User: The target is a bacterial DUF433 domain-containing protein: MSSENLLSRITIDPNICSGKPCIKGHRIWVSLILDLLAAGETMEEILSAYPNISREDILACIAYGAEIARDSYVELPLSGTREEAIT

The starting antibody Fv, numbered sequentially along each chain, is: VH: EVQLVESGGGLVKPGGSLRLSCAASGFTINDHIMHWVRQTPEKRLEWVATILRYSPTSYFPDSVKGRFTISRDNAKNSLYLQMNSLRAEDTAVYYCARLGYDEEDDLLVGMAVWGQGTTVTVSS VL: DIVMTQTPLSLSVTPGQPASISCKSSQRLREIDDLSPLNWYLQKPGQSPQLLIYYASYRASGVPDRFSGSGSGTDFTLKISRVEAEDVGVYYCMQWSVKPYTFGGGTKVEIK

Co-folded model of the target and the binder:
């Protein structure tokens, strides 16, 4: 499946999921799926837990993340720097 | 009404084997992630097995890995826990549980439906 | 393995008074899109566990709104705003952030 076909499975609608990117037809954020994958969940585990989404929907979330990564960056902590408690 | 009923518990000697059953009613067992959780005599709860829906893929903690297996019989709408090489520390009440899902909000609910439990005693 | 530590171990409460139960994890639970994979269960005398709270703060269907959950990271709290006789039992927290899924040791709640 091409990345253009995959991206068509993602929607941004201010009335759905608070306007965050989500899987079309569902209330599942793209970020939720990506967080599950980053936490080490396998595609099989995600499909098993979320009965109404498809493998293509998960791939669509990955494709969306890849598109964002090409057009922007994620701010990362500097090496050796720890988050400081602010009191 | 959604129900889970465990059976097959009993007294068994160390090194023995036992198969627990969990009969599901009100839903199709193959459509859901299923778990086994045990409660020790000290009242501690311990997760012991998970099986994915539509799949034999399963997960176990190290304490039972290699000794326990989990399976389904879809024709009987039932879940099984095969326990081999039993030890005294396997003495517990064994519950089956179903992963819940909130379809309205698309949220996992965790182990939402529990059976009533079946008691396994491992003693010489 | 993530160790879940509950305090207190037991709690005697006058009917109608609030109760608070703490659950601390030995390491930070990874949030999934700001949701903490931390559940609360109640086991009433002679019964199996029943789900009260999922994702730290969501009430399960049919759970009275006097039960509320909060927390993130390593520190989680279950509160009962007005304890009733039917709330007697043992309360367990459970993390499902990473396998093995682990439970707290339990907090026994009794009516005084």
């Amino acid at each position: 499946m091409s990345s253009e076909n995959l991206l068509s499975r993602i929607t941004i609608d201010p009335n759905i999921c608070s306007g965050k990117p989500c899987i079309k037809g569902h209330r599942i954020w793209v970020s939720l799926i990506l967080d599950l994958l980053a936490a080490g969940e396998t595609m099989e585990e995600i499909l098993s837990a979320y009965p109404n989404i498809s493998r293509e929907d998960i791939l669509a979330c990955i494709a969306y993340g890849a598109e964002i990564a090409r057009d922007s960056y994620v701010e990362l902590p500097l090496s050796g720097t720890r988050e400081e408690a602010i009191t | 009404e959604v129900q889970l009923v465990e059976s097959g518990g009993g007294l068994v000697k160390p090194g023995g084997s036992l198969r627990l059953s969990c009969a599901a009613s009100g839903f199709t067992i193959n459509d859901h992630i299923m778990h086994w959780v045990r409660q020790t005599p000290e009242k501690r709860l311990e997760w012991v097995a998970t099986i994915l829906r539509y799949s034999p893929t399963s997960y176990f903690p190290d304490s039972v890995k290699g000794r326990f297996t989990i399976s389904r019989d879809n024709a009987k709408n039932s879940l099984y826990l095969q326990m081999n090489s039993l030890r005294a520390e396997d003495t517990a009440v064994y519950y089956c549980a179903r992963l819940g899902y909130d379809e309205e909000d698309d949220l996992l609910v965790g182990m939402a439906v529990w059976g009533q439990g079946t008691t396994v005693t491992v003693s010489s | 393995d993530i160790v879940m530590t509950q305090t207190p171990l037991s709690l005697s409460v006058t009917p109608g008074q609030p109760a608070s139960i703490s659950c601390k994890s030995s390491q930070r639970l990874r949030e999934i899109d700001d949701l903490s994979p931390l559940n609360w269960y109640l086991q009433k005398p002679g019964q199996s566990p029943q789900l009260l709270i999922y994702y730290a703060s969501y009430r399960a269907s049919g759970v009275p709104d006097r039960f509320s959950g909060s927390g993130s990271g390593t520190d989680f709290t279950l509160k009962i705003s007005r304890v009733e006789a039917e709330d007697v039992g043992v309360y367990y927290c459970m993390q499902w952030s990473v396998k093995p899924y682990t439970f707290g040791g339990g907090t026994k709640v009794e009516i005084k």

Model: All structures and binding effects described here are computed predictions, not laboratory measurements.

User: What does heavy-chain D106I do?

Model: It outperforms the starting design in silico and becomes the reference. The aspartate touches target I28 and hydrogen-bonds to the backbone of target R27. Isoleucine instead rests against R27, while its backbone bonds to target Y50. Contacts also change at heavy-chain R53 and Y101, so the benefit may not be purely local.

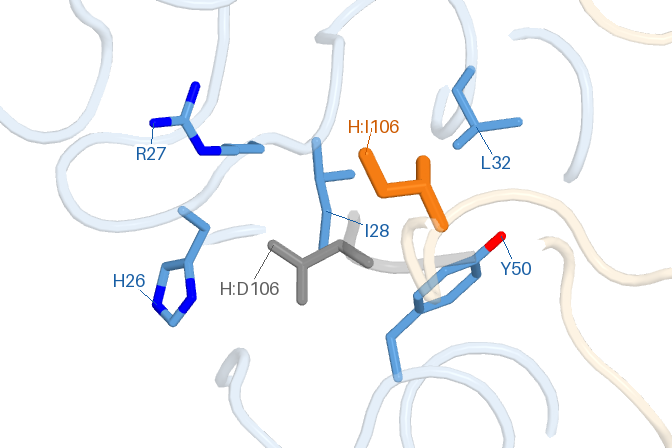
Heavy-chain D106I, with the old side chain gray, the new one orange, and target residues including R27, I28 and Y50 blue. The close-ups each come from a single predicted structure, whose polar contacts are dashed; only those that persist from model to model count as bonds in the text.

User: What about light-chain V98R?

Model: The design ties with the reference, which stays. Neither side chain makes lasting contact with the target, which probably explains the tie.

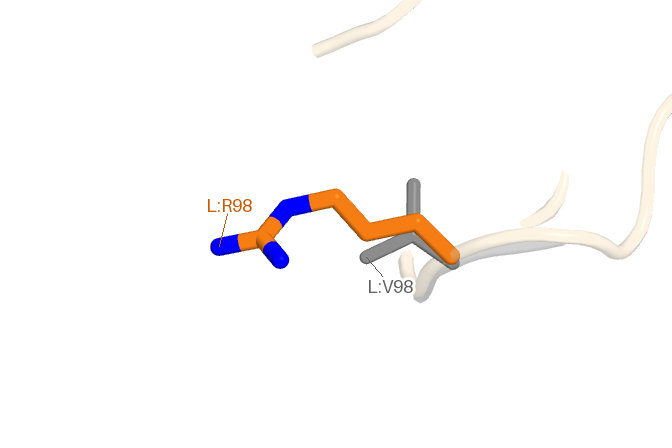
Light-chain V98R, with no target residue near enough to draw.

User: And heavy-chain T57L + L108N?

Model: In silico, this pair greatly underperforms the reference. Heavy-chain T57 hydrogen-bonds to target E44, and heavy-chain L108 lies against target A49 and Y50. The variant cannot be placed reliably. Losing either the hydroxyl or the nonpolar contact could matter, but their effects cannot be separated here.

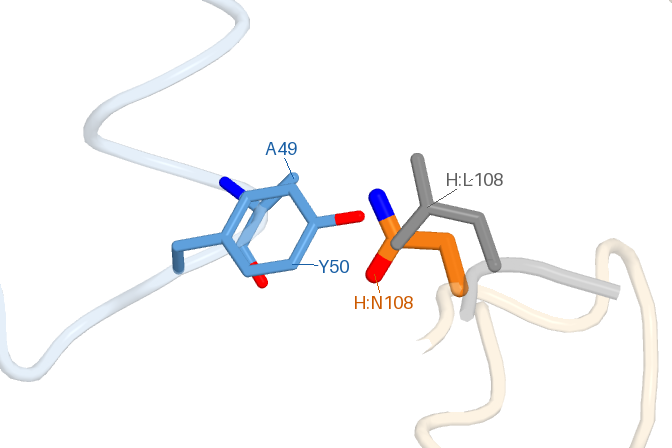
Heavy-chain L108N beside target A49 and Y50.

User: How does heavy-chain R53Y + Y101M fare?

Model: It underperforms in silico. Tyrosine keeps the arginine's contacts with target S48 and P51 but loses its side-chain hydrogen bond to the S48 backbone. Methionine touches target Y50, giving up a bond to the target A49 backbone. Heavy-chain Y54 gains contacts, while heavy-chain S55 loses its bond to target E44.

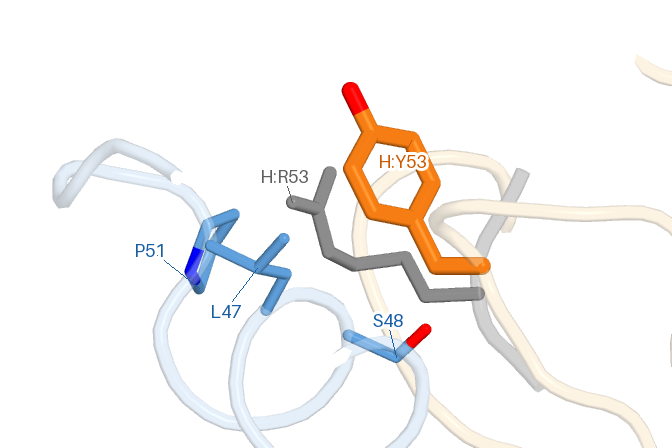
Heavy-chain R53Y with target L47, S48 and P51.

User: What happens with heavy-chain L108F?

Model: The design underperforms by a wide margin in silico. Leucine fits against target A49 and Y50, whereas phenylalanine yields no dependable complex. The rigid ring may be too bulky for that space.

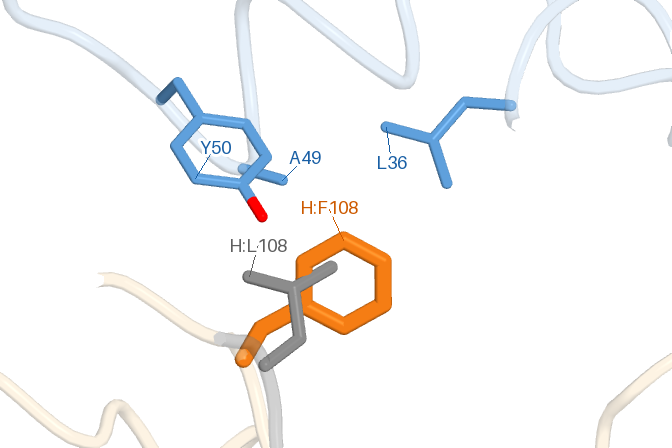
Heavy-chain L108F near target L36, A49 and Y50.

User: And heavy-chain Y101M alone?

Model: It performs about as well as the reference and is not kept. Methionine again trades the bond and contact at target A49 for contact with target Y50. That bond appears dispensable, which points toward R53Y as the liability in the earlier pair.

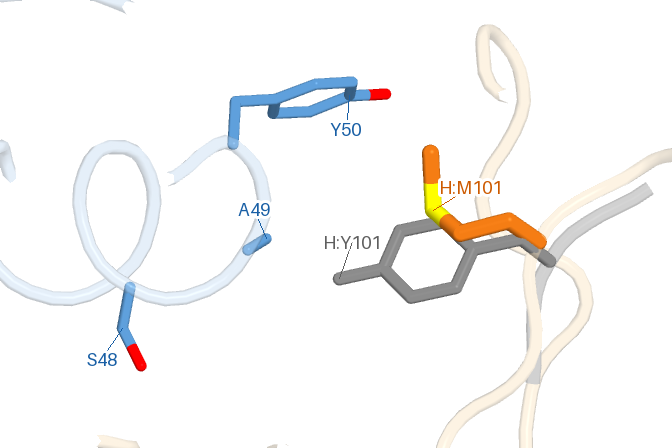
Heavy-chain Y101M alongside target S48, A49 and Y50.

User: What does heavy-chain L52N do?

Model: This mutation underperforms the reference in silico. Leucine sits against target E44, E45 and S48, and with asparagine the binding arrangement is uncertain. Even glutamates have nonpolar stems, which leucine probably covers better than a small polar amide does.

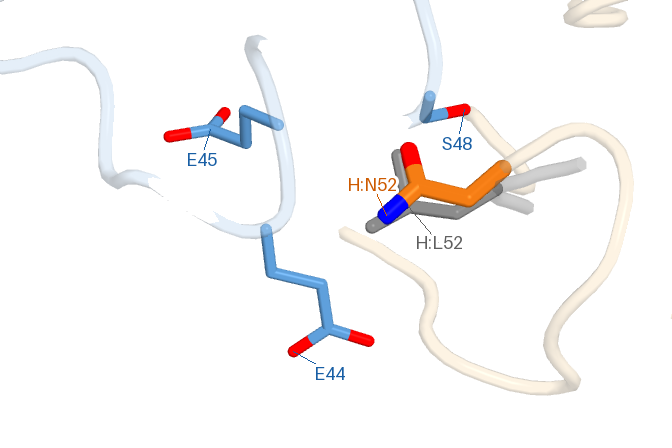
Heavy-chain L52N with target E44, E45 and S48.

User: How about light-chain I32L + D33N?

Model: Predicted binding is essentially unchanged, so the reference stands. Leucine touches target D35 and L36 just as isoleucine does. Asparagine keeps the hydrogen bonds to target S31 and D35 while removing a negative charge near D35. A new salt bridge between light-chain K99 and target E41 brings no evident net gain.

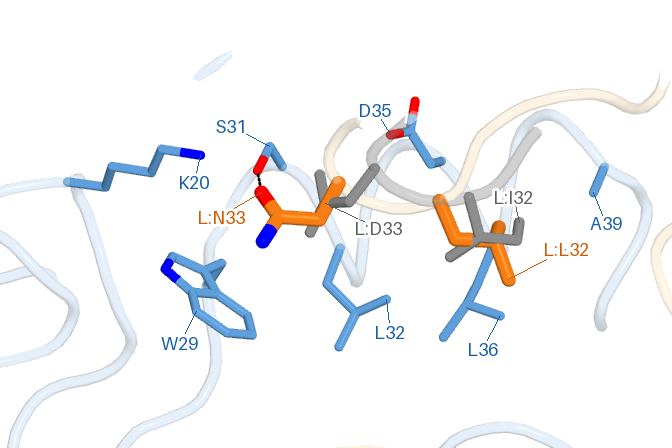
Light-chain I32L + D33N among target W29, S31, L32, D35 and L36.

User: What about heavy-chain R53Y by itself?

Model: It severely underperforms in silico. Arginine bonds to the target S48 backbone and leans on target P51, and the variant has no trustworthy placement. A long, flexible hydrogen-bond donor seems to suit this site. The contacts do not explain why the loss is milder alongside Y101M.

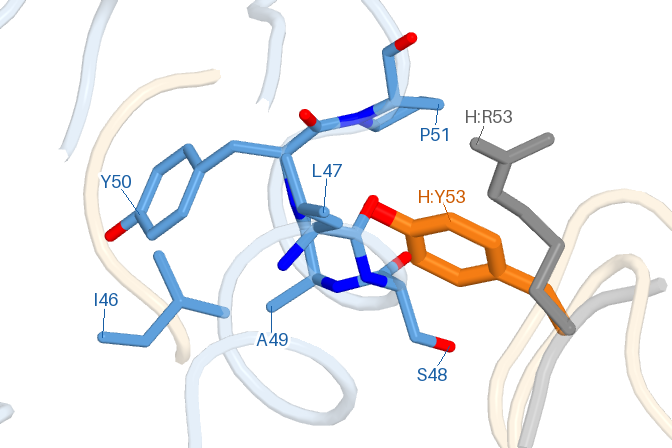
Heavy-chain R53Y laid onto the reference pose, near target L47, S48 and P51.

User: And heavy-chain L52R + light-chain R30Y?

Model: Together they underperform heavily in silico. The original leucine contacts target E44, E45 and S48, and light-chain R30 contacts target A38 and A39. The new contacts cannot be assigned with confidence. Arginine beside two glutamates sounds attractive, but like asparagine it may sacrifice the leucine's fit. The light-chain mutation could also be responsible.

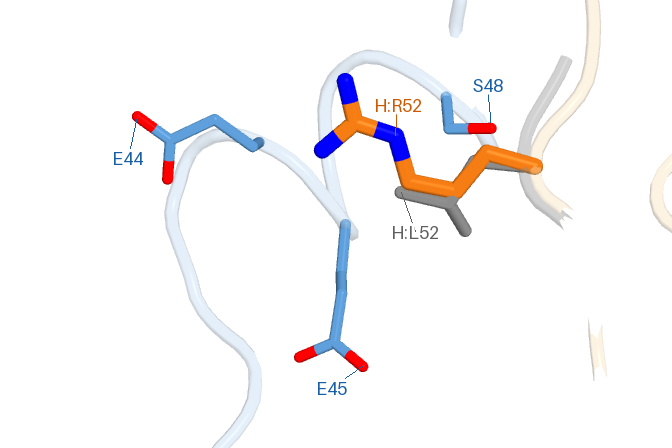
Heavy-chain L52R beside target E44, E45 and S48.

User: What does light-chain D33N do alone?

Model: It comes out level with the reference and is set aside. The bonds to target S31 and D35 persist, as do contacts with target W29 and L32. Removing the charge is apparently not enough to help.

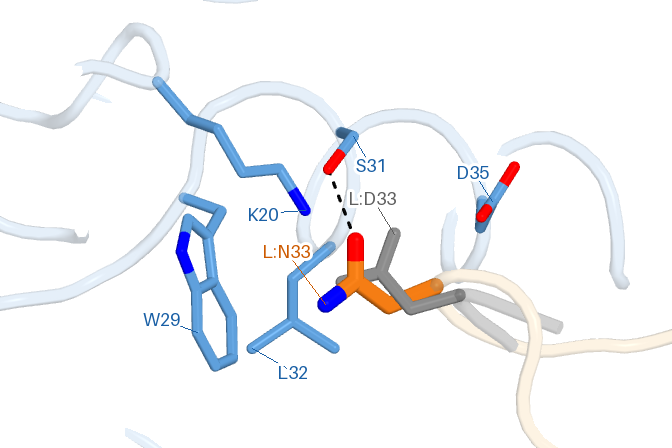
Light-chain D33N near target W29, S31, L32 and D35.

User: And light-chain D33Q?

Model: This design outperforms the reference in silico and replaces it. Glutamine keeps the aspartate's contacts and adds hydrogen bonds to target D35 and the target S31 backbone, while heavy-chain L107 meets target L32. Since asparagine is also neutral, glutamine's extra reach is the likely advantage.

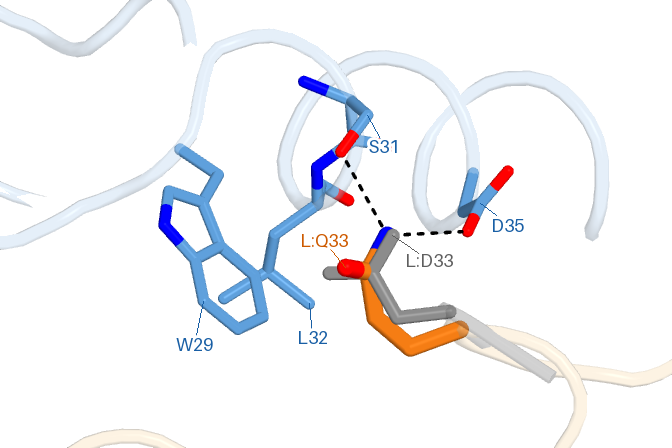
Light-chain D33Q with target W29, S31, L32 and D35.

User: What happens with heavy-chain I106D + L108P?

Model: In silico, the pair outperforms the reference, and both mutations carry forward. The binder shifts on the target. The restored aspartate exchanges isoleucine's backbone bond to target Y50 for contacts with target H26, R27 and I28, plus a bond to the R27 backbone. Proline keeps leucine's contact with Y50 but leaves target A49, and heavy-chain Y59 gains a bond to target E45. Proline may stiffen the loop in a shape that suits aspartate, though neither mutation is tested alone here.

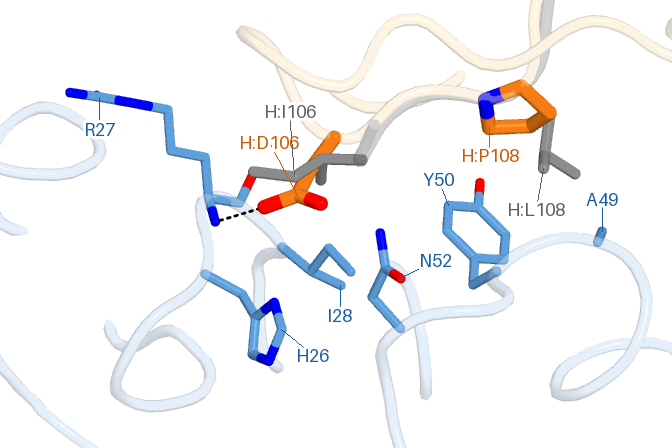
Heavy-chain I106D + L108P, with the old binder laid onto the new pose, near target H26, R27, I28 and Y50.

User: How does heavy-chain D105L fare?

Model: It outperforms in silico, becoming the reference. Both side chains only graze target R27, so direct contact does not explain the result. The loop may settle differently: heavy-chain L99 meets target A49 and the heavy-chain E104 backbone bonds to R27, although heavy-chain Y101 leaves target Y50 and heavy-chain E103 loses its bond to target N52.

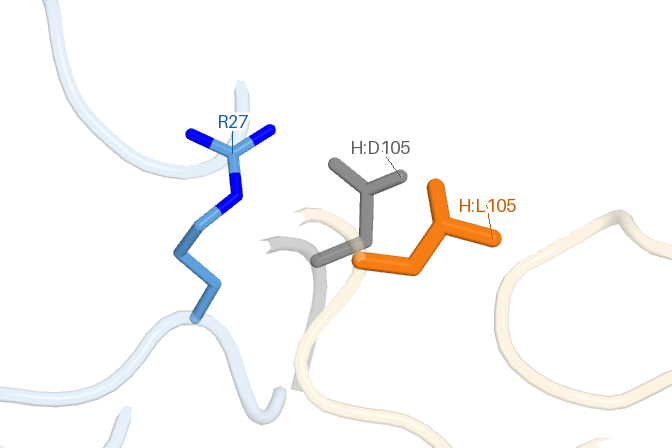
Heavy-chain D105L beside target R27.

User: And heavy-chain R53V + P108G?

Model: The design underperforms drastically in silico. In the reference, arginine bonds to the backbone of target L47 and S48, and proline rests on target Y50. No credible complex emerges for the variant. Valine cannot form those side-chain bonds and glycine may loosen the loop, so either could contribute.

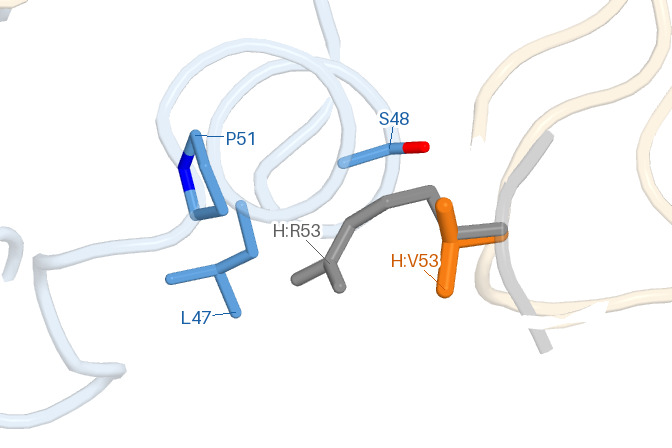
Heavy-chain R53V laid onto the reference pose, with target L47, S48 and P51.

User: Which design is best overall?

Model: The one carrying heavy-chain D105L + L108P and light-chain D33Q, with heavy-chain D106 as it is at the start. It far outperforms the starting design in silico, and its interface is confidently predicted.

Its sequence is: VH: EVQLVESGGGLVKPGGSLRLSCAASGFTINDHIMHWVRQTPEKRLEWVATILRYSPTSYFPDSVKGRFTISRDNAKNSLYLQMNSLRAEDTAVYYCARLGYDEELDLPVGMAVWGQGTTVTVSS VL: DIVMTQTPLSLSVTPGQPASISCKSSQRLREIQDLSPLNWYLQKPGQSPQLLIYYASYRASGVPDRFSGSGSGTDFTLKISRVEAEDVGVYYCMQWSVKPYTFGGGTKVEIK

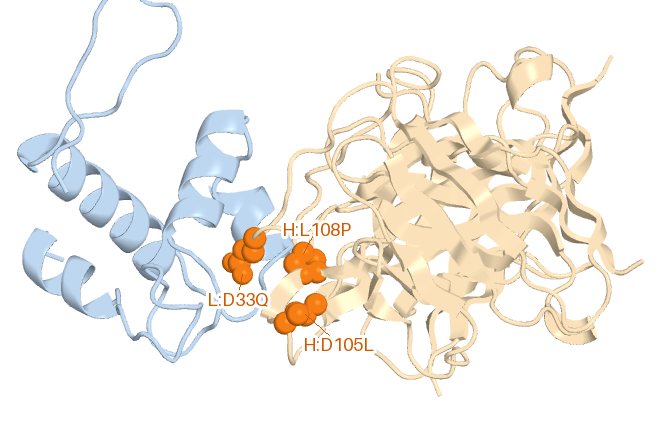
The whole final complex, with the target pale blue, the binder pale orange, and side chains that differ from the start as orange spheres.

User: What does this target want from a binder?

Model: The predictions favor a mixed nonpolar and polar grip on target E44 through P51. Heavy-chain I33, L52, L99 and Y101 supply the packing, with methionine tolerated at 101. Heavy-chain R53 provides a long donor for the target backbone. Hydroxyls on heavy-chain S55, T57 and Y59 engage target E44 and E45, and light-chain K99 forms a salt bridge with E45.

They also favor a compact nonpolar residue at heavy-chain 108 against target Y50, best as proline alongside heavy-chain L105 and D106, with the aspartate bonding to target R27. Light-chain 33 does best with glutamine's long, neutral amide, which in the final model touches target W29 and L32 and bonds to the backbone of target R27 and W29.

The predictions argue against a bulky ring at heavy-chain 108, a small polar residue at heavy-chain 52, and giving up heavy-chain R53. Heavy-chain L52R, T57L, and asparagine or glycine at 108 are also suspect, though each is seen only in a pair.